# Reshaping a minibinder against a polyketide cyclase

The surface this 91-residue minibinder covers on its target, a polyketide cyclase from Pseudomonadota, spans a proline-containing loop, a neighbouring helix and a pocket lined by helices and strands. All structures and binding outcomes described here were computed, and none was measured in an experiment.

Target sequence: MFLRRSSAALVLGISATAFAQSPAPTAAQRALIDLHYSAYGVAGDAAKIFPQTTTPDFQSCGANGSDCQGREPLAGQLGGIKKGLPDMKWEVLEVIAAGDRIIVRGQGSGTPAGPFFGVPHTGRSFKVMSIDIHTLRDGKIAYTHHLEDWAGAIRQLTGQPGH

Starting binder sequence: ELKELLRESIEAGDFKDGDLQIIEGYAVNLEDGVYSVYRYDDDDDDDDDEVEEDFREFAEVFKEYGLDYRIEDRPLTPEQKDKFYSKLPNI

In silico complex, binder last:
Amino acid sequence: MFLRRSSAALVLGISATAFAQSPAPTAAQRALIDLHYSAYGVAGDAAKIFPQTTTPDFQSCGANGSDCQGREPLAGQLGGIKKGLPDMKWEVLEVIAAGDRIIVRGQGSGTPAGPFFGVPHTGRSFKVMSIDIHTLRDGKIAYTHHLEDWAGAIRQLTGQPGH
Amino acid sequence: ELKELLRESIEAGDFKDGDLQIIEGYAVNLEDGVYSVYRYDDDDDDDDDEVEEDFREFAEVFKEYGLDYRIEDRPLTPEQKDKFYSKLPNI
Repeated sequence: MFLRRSSAALVLGISATAFAQSPAPTAAQRALIDLHYSAYGVAGDAAKIFPQTTTPDFQSCGANGSDCQGREPLAGQLGGIKKGLPDMKWEVLEVIAAGDRIIVRGQGSGTPAGPFFGVPHTGRSFKVMSIDIHTLRDGKIAYTHHLEDWAGAIRQLTGQPGH
Repeated sequence: ELKELLRESIEAGDFKDGDLQIIEGYAVNLEDGVYSVYRYDDDDDDDDDEVEEDFREFAEVFKEYGLDYRIEDRPLTPEQKDKFYSKLPNI
């Protein structure tokens, strides 16, 4: 009388909860991003580059998904901005891949040659930080959502302390 | 030098009806032929004596050019700021 060898099968399921590392882009994704942002510097030709990096139905939108424009209007806008920023640079600081999404932290810079978006010419330079979220389709950019710190850039151009 | 920058902006035709210009720590709105001057940022620890002198300088230059103006000795409202920033690029 009495009862049970229970083999306690200790299931130590060691779930190694893999902490997500910052996913690196693939070589193809990095090459796409580098080519795309090469259009943004003063020497870049966005009208030539964007057909190689974007889908035909590409939309470039503000952070709220507003003010969307296709590749040709975006290229025209960049061309117009570069006329006021003859030293314009746009640097890729960080590229994070998350499935079909690519996040790019970047920095635009330049020294306005004249009035610039409501700021008179003073000879001051600015740096504007950006966060871009790209959605890829068929190895090209189909959508971009932009967040750009122009308030910070305006403070720099007016000589006011940044926050 | 605020006065000189303001004179240069007036003469260059930088002021457009319905738009803001940021001149030093001040925003200047041209609307219906009237130049209105605001403080650009409401979180500055501005010296009140310096701000009063700056507003006098704005007034002096606008009078010099025979322009209609108003000194609004207050920050831009959040709505005015949002309208200004909505015209900035998304590229």

At the start, the binder's first strand lay along the target's loop, with a backbone hydrogen bond from binder Ile22 to target Gly118. The binder's third helix rested against target Ala151 and Ile154, and its tail reached into the pocket. Each design was built on the running best and compared with it.

## Serine 9 to arginine, lysine 87 to tyrosine

Predicted affinity fell sharply. Binder Ser9, in the first helix, had only grazed target Pro120, as binder Lys87, in the third, had grazed target Phe117. The variant could not be placed reliably on the target. Larger side chains may have crowded these edges, but neither substitution could be blamed individually.

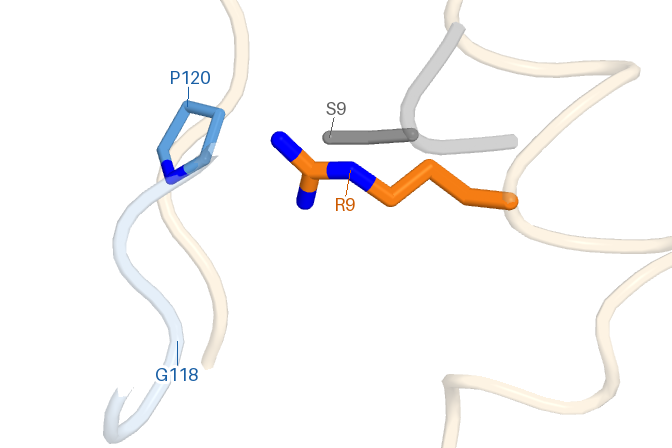
Serine 9 to arginine near target Gly118 and Pro120, with the old side chain gray, the new one orange and target residues blue. Here and below, any dashes link polar atoms that lie close in one sampled model; the description keeps to bonds found in a majority of the models.

## Proline 89 to alanine

This substitution was predicted to diminish binding greatly. In the binder's tail, Pro89 had nestled against target Ile81, Phe117 and Trp150, and its backbone had hydrogen-bonded to Trp150. With alanine, no dependable binding arrangement emerged. Proline's ring suits aromatic neighbours and restrains the backbone, so alanine probably gave up both fit and rigidity.

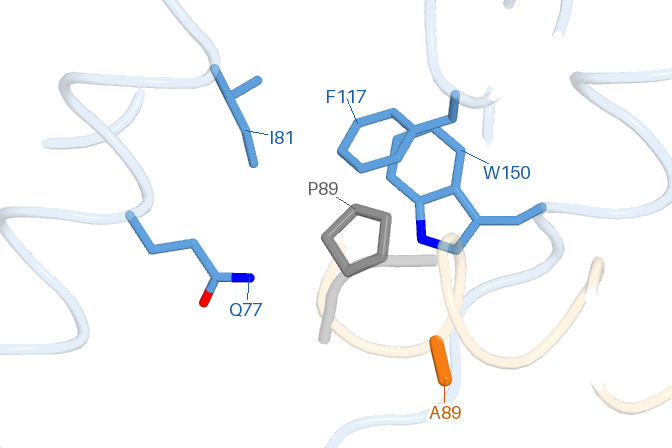
Proline 89 to alanine, overlaid on the earlier pose, with target Gln77, Ile81, Phe117 and Trp150.

## Glycine 25 to leucine

The change was predicted to be neutral. Leucine turned a glancing approach from this binder loop into steady contact with target Gln160, but a greasy side chain probably gains little from such a polar partner.

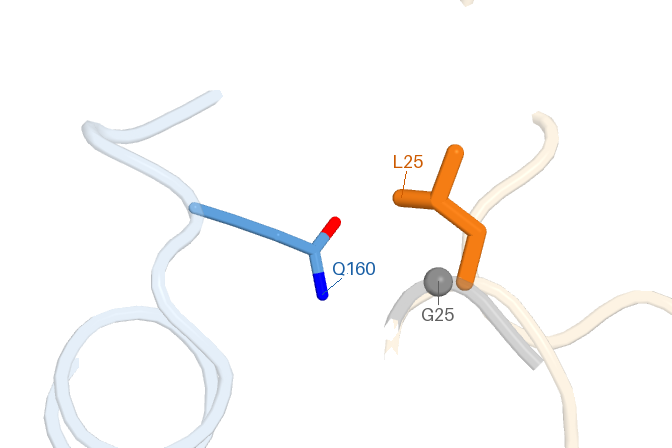
Glycine 25 to leucine beside target Gln160.

## Glutamine 21 to valine, aspartate 41 to glutamate, proline 78 to glutamate

Predicted affinity rose, and this design became the running best. In the binder's first strand, Gln21 had touched target Gly118, whereas valine met Pro120, a fitting nonpolar partner. Binder Asp41 had skimmed target His163 from a loop, and the longer glutamate formed a salt bridge with target Arg155. Binder position 78, in the third helix, stayed clear of the target.

Binder Leu2, Glu24 and Tyr26 also gained contacts with target His163, Arg124 and Pro161 respectively, while binder Asp14 left target Pro115. The valine and the Arg155 bridge were plausible contributors, though neither was tested alone.

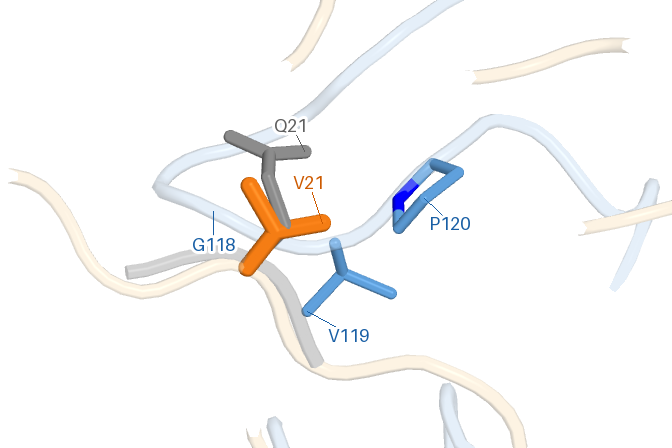
Glutamine 21 to valine beside target Gly118, Val119 and Pro120.

## Leucine 2 to methionine, aspartate 54 to glutamine, proline 89 to alanine

The combination was predicted to be strongly deleterious. Binder Leu2 had touched target His163, and Asp54, in the binder's second helix, had hydrogen-bonded to His163 and the Gly162 backbone. The new complex was too uncertain to interpret, but removing binder Pro89 from its aromatic neighbours had already done similar damage alone and may have sufficed.

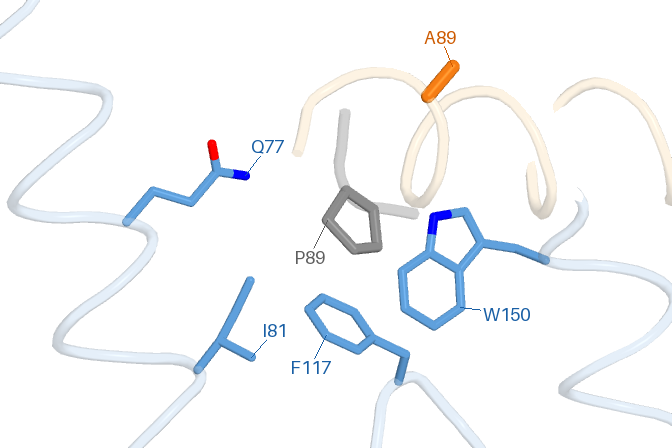
Proline 89 to alanine, superimposed on the earlier pose, among target Gln77, Ile81, Phe117 and Trp150.

## Leucine 88 to phenylalanine

Predicted binding stayed about level. In the running best, Leu88 of the binder's tail lay against target Phe117 and Trp150. Phenylalanine kept both and reached target Ile154, while binder Leu2 lost its contact. The hydrophobic patch apparently accepted the ring without rewarding it.

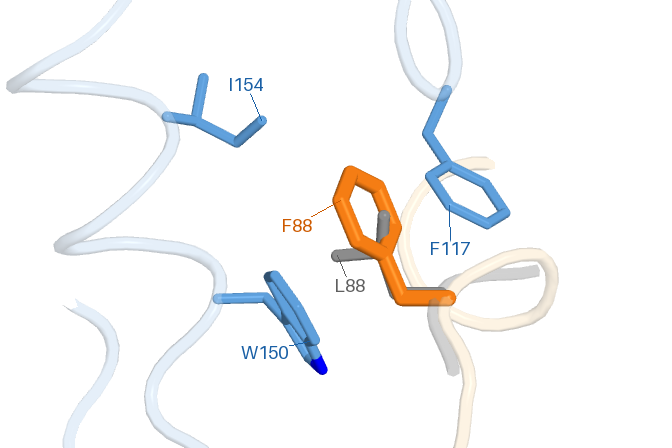
Leucine 88 to phenylalanine against target Phe117, Trp150 and Ile154.

## Isoleucine 23 to aspartate, glutamate 24 to alanine

Together these were predicted to diminish binding severely. Binder position 23, in the first strand, still touched target Pro120, but now pressed a charge against a nonpolar ring, which was probably costly. Binder Ala24 gave up the salt bridge to target Arg124 and made a backbone hydrogen bond with Thr158. Binder Leu2, Ser9 and Tyr26 lost contacts too.

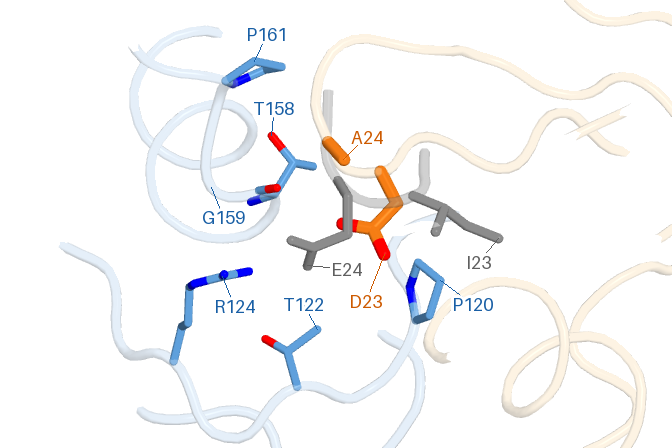
Isoleucine 23 to aspartate and glutamate 24 to alanine, with target Pro120, Arg124 and Thr158 among the residues drawn.

## Leucine 5 to arginine, aspartate 14 to glutamate, leucine 88 to methionine

Predicted affinity hardly moved. Binder Arg5 kept the first helix's contact with target Thr122 and added a hydrogen bond to the His121 backbone, while binder Glu14 remained marginal. Flexible, nonpolar Met88 covered target Phe117, Trp150 and Ile154. The backbone of binder residues 24 and 25 bonded to target Thr158, but binder Leu2 and Ser9 lost contacts, so gains and losses may have cancelled.

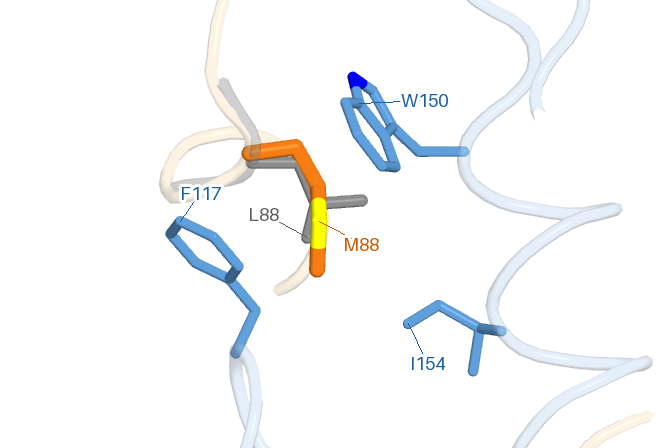
Leucine 88 to methionine against target Phe117, Trp150 and Ile154.

## Isoleucine 23 to alanine, isoleucine 91 to serine

A steep drop in affinity was predicted. Binder Ile23 had covered target Pro120. Ile91, the binder's last residue, had filled the pocket of target Tyr40, Leu74, Gln77, Leu78, Ile81 and Trp90, its backbone hydrogen-bonding to target Tyr40 and Glu148. The variant found no trustworthy placement. Small, polar serine would leave that largely hydrophobic pocket underfilled, though the alanine may have shared the blame.

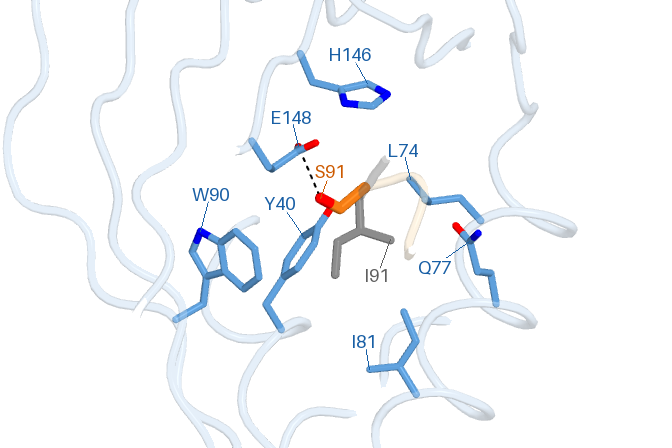
Isoleucine 91 to serine amid target residues including Tyr40, Leu74, Ile81 and Trp90.

## Tyrosine 26 to histidine, leucine 88 to isoleucine

This pair was predicted to be highly deleterious. Tyr26, in the binder's second strand, had leaned on target Pro161, and binder Leu88 on target Phe117 and Trp150. The modelled complex became unreliable. Isoleucine branches closer to the backbone than leucine, phenylalanine or methionine and may have fitted poorly, but its effect could not be separated from the histidine's.

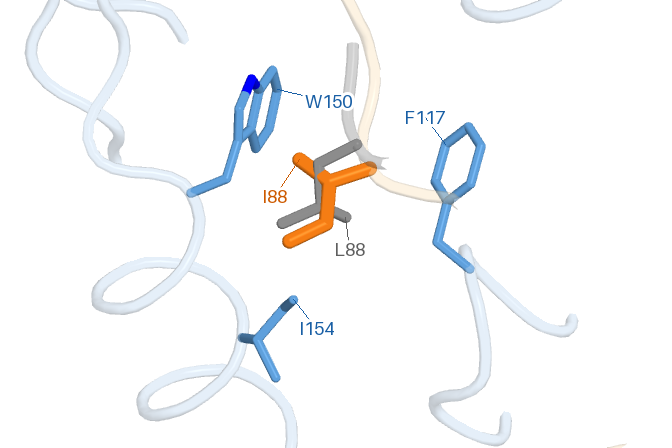
Leucine 88 to isoleucine near target Phe117, Trp150 and Ile154.

## Glutamate 50 to aspartate, phenylalanine 84 to valine

Predicted binding weakened markedly. In the binder's second helix, Glu50 had touched target Gly162, and in its third, Phe84 had covered target Ile154. Neither shorter replacement kept hold of the target, and binder Leu2, Ser9 and Ile23 also lost contacts. Uncovering hydrophobic Ile154 was a likely cost.

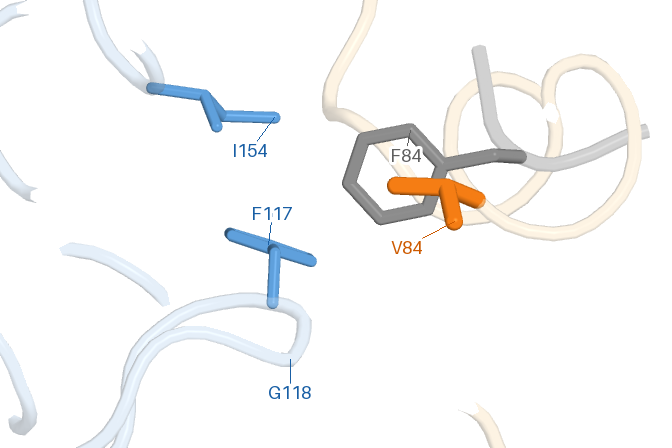
Phenylalanine 84 to valine near target Phe117, Gly118 and Ile154.

## Tyrosine 26 to tryptophan, lysine 87 to arginine, leucine 88 to tyrosine

Predicted affinity fell a long way. Binder Trp26 lost target Pro161, and binder Arg87 still only brushed target Phe117. Binder Tyr88 reached the same target residues that phenylalanine had, but brought a hydroxyl that may have been unwelcome there. Contacts from binder Leu2, Ser9 and Glu24 also vanished, leaving the cause unresolved.

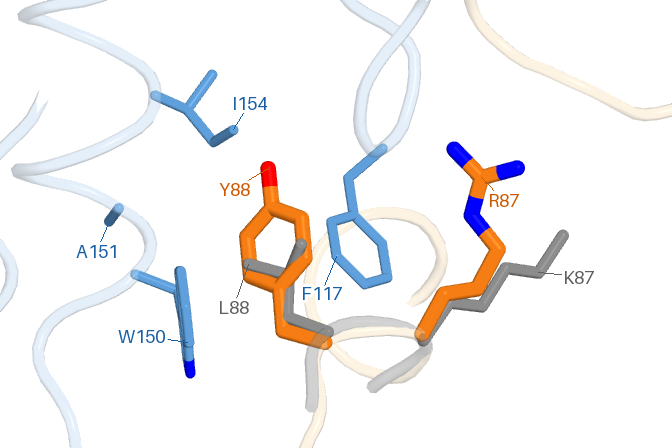
Leucine 88 to tyrosine and lysine 87 to arginine near target Phe117, Trp150, Ala151 and Ile154.

## Glutamate 8 to arginine

This charge reversal was predicted to boost binding and was carried into the running best. Neither side chain, in the binder's first helix, made lasting contact with the target, so contacts did not explain the gain. Binder Leu2, Glu24 and Tyr26 even lost their partners, suggesting that those interactions were dispensable.

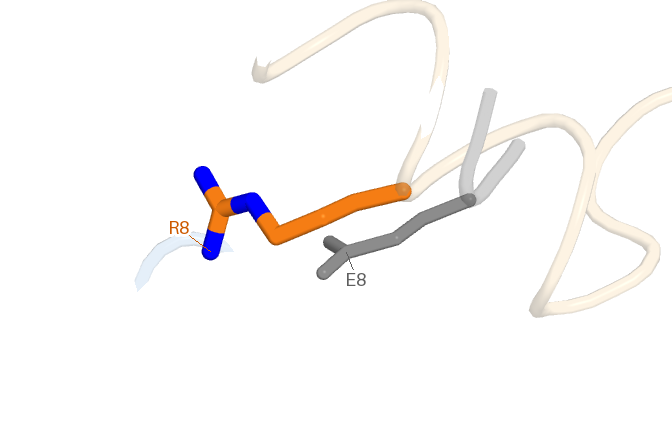
Glutamate 8 to arginine, with no target residue close enough to draw.

## Leucine 20 to isoleucine

The prediction was essentially unchanged. Both side chains, in the binder's first strand, only skirted target Gly118, so their difference in shape probably mattered little.

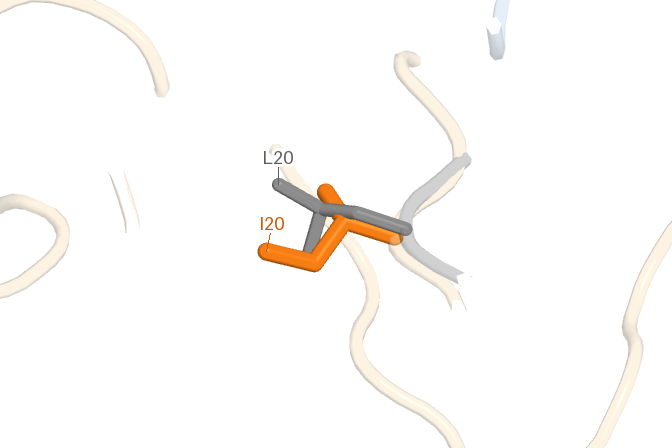
Leucine 20 to isoleucine, with no target residue near enough to show.

## Phenylalanine 84 to alanine, tyrosine 85 to lysine

These substitutions were predicted to diminish binding heavily. The two rings on the binder's third helix had covered target Ile154 and Ala151 respectively, and neither replacement held its contact. New interactions from binder Glu1 to target Arg124, and from binder Ile22 to target Val119 and Ile154, did not compensate. As with valine 84, the loss of hydrophobic cover was a plausible cause.

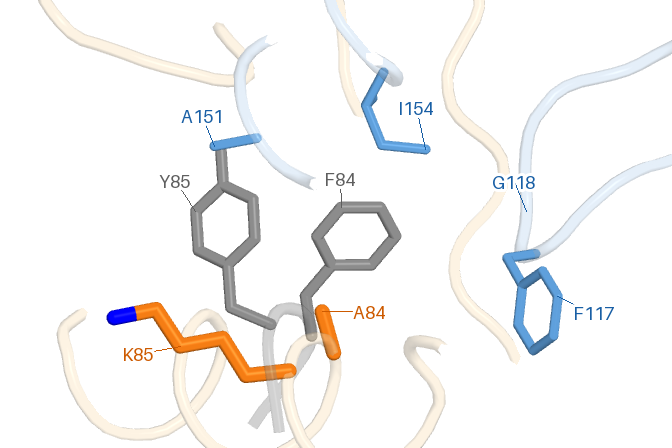
Phenylalanine 84 to alanine and tyrosine 85 to lysine near target Phe117, Gly118, Ala151 and Ile154.

## Glycine 25 to alanine, arginine 70 to glutamate

The pair was predicted to be beneficial, and both joined the running best. Binder Ala25 stayed at the fringe of target Gln160, and position 70, in the binder's fourth strand, had no stable partner on the target before or after. Contacts offered no explanation, although a stiffer loop or altered surface charge might have helped.

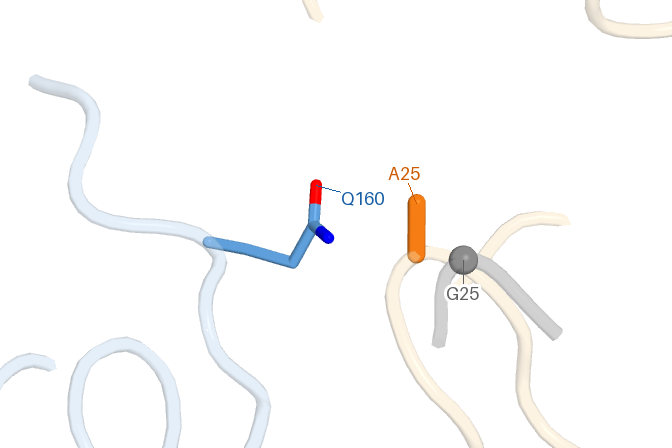
Glycine 25 to alanine beside target Gln160.

## Lysine 87 to glutamine, leucine 88 to phenylalanine

Predicted affinity fell. Unlike lysine, binder Gln87 settled against target Phe117 and hydrogen-bonded to its backbone. Binder Phe88 and Tyr85 reached target Ile154, and the backbone of binder Ile91 bonded to target His146. These additions did not account for the decline. Phenylalanine alone had been neutral in an earlier background, which cast suspicion on the glutamine or the combination.

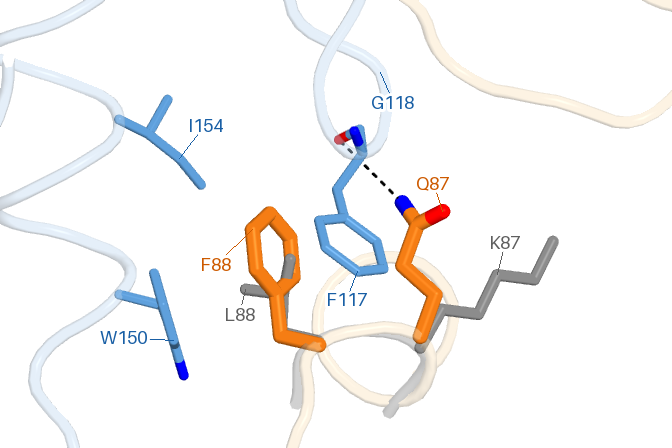
Lysine 87 to glutamine and leucine 88 to phenylalanine near target Phe117, Gly118, Trp150 and Ile154.

## The resulting binder

The best design overall carried glutamate 8 to arginine, glutamine 21 to valine, glycine 25 to alanine, aspartate 41 to glutamate, arginine 70 to glutamate and proline 78 to glutamate. It was predicted to bind far better than the starting design, with a confidently modelled interface.

Final binder sequence: ELKELLRRSIEAGDFKDGDLVIIEAYAVNLEDGVYSVYRYEDDDDDDDDEVEEDFREFAEVFKEYGLDYEIEDRPLTEEQKDKFYSKLPNI

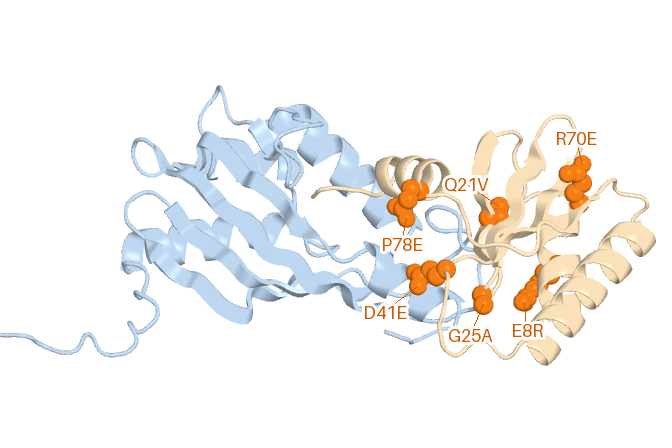
The final complex, with the target pale blue, the binder pale orange and the side chains that differ from the start as orange spheres.

## What this target wants from a binder

The predictions favor a hydrophobic tail, with binder Pro89 against target Ile81, Phe117 and Trp150, and binder Ile91 filling the pocket. Binder position 88 suits leucine and tolerates phenylalanine or methionine. Aromatic side chains at binder positions 84 and 85 cover target Ile154 and Ala151.

Along the target's loop, the favored designs keep the backbone bond from binder Ile22 to target Gly118 and set nonpolar binder Val21 and Ile23 against target Pro120. They also pair binder Glu41 with target Arg155.

The predictions argue against replacing binder Pro89 with alanine and, with less certainty because the substitutions came in groups, against small or polar residues at binder positions 23, 84, 85 and 91. They also discourage adding contacts for their own sake, since extra contacts often brought no predicted gain, while some improvements came without any.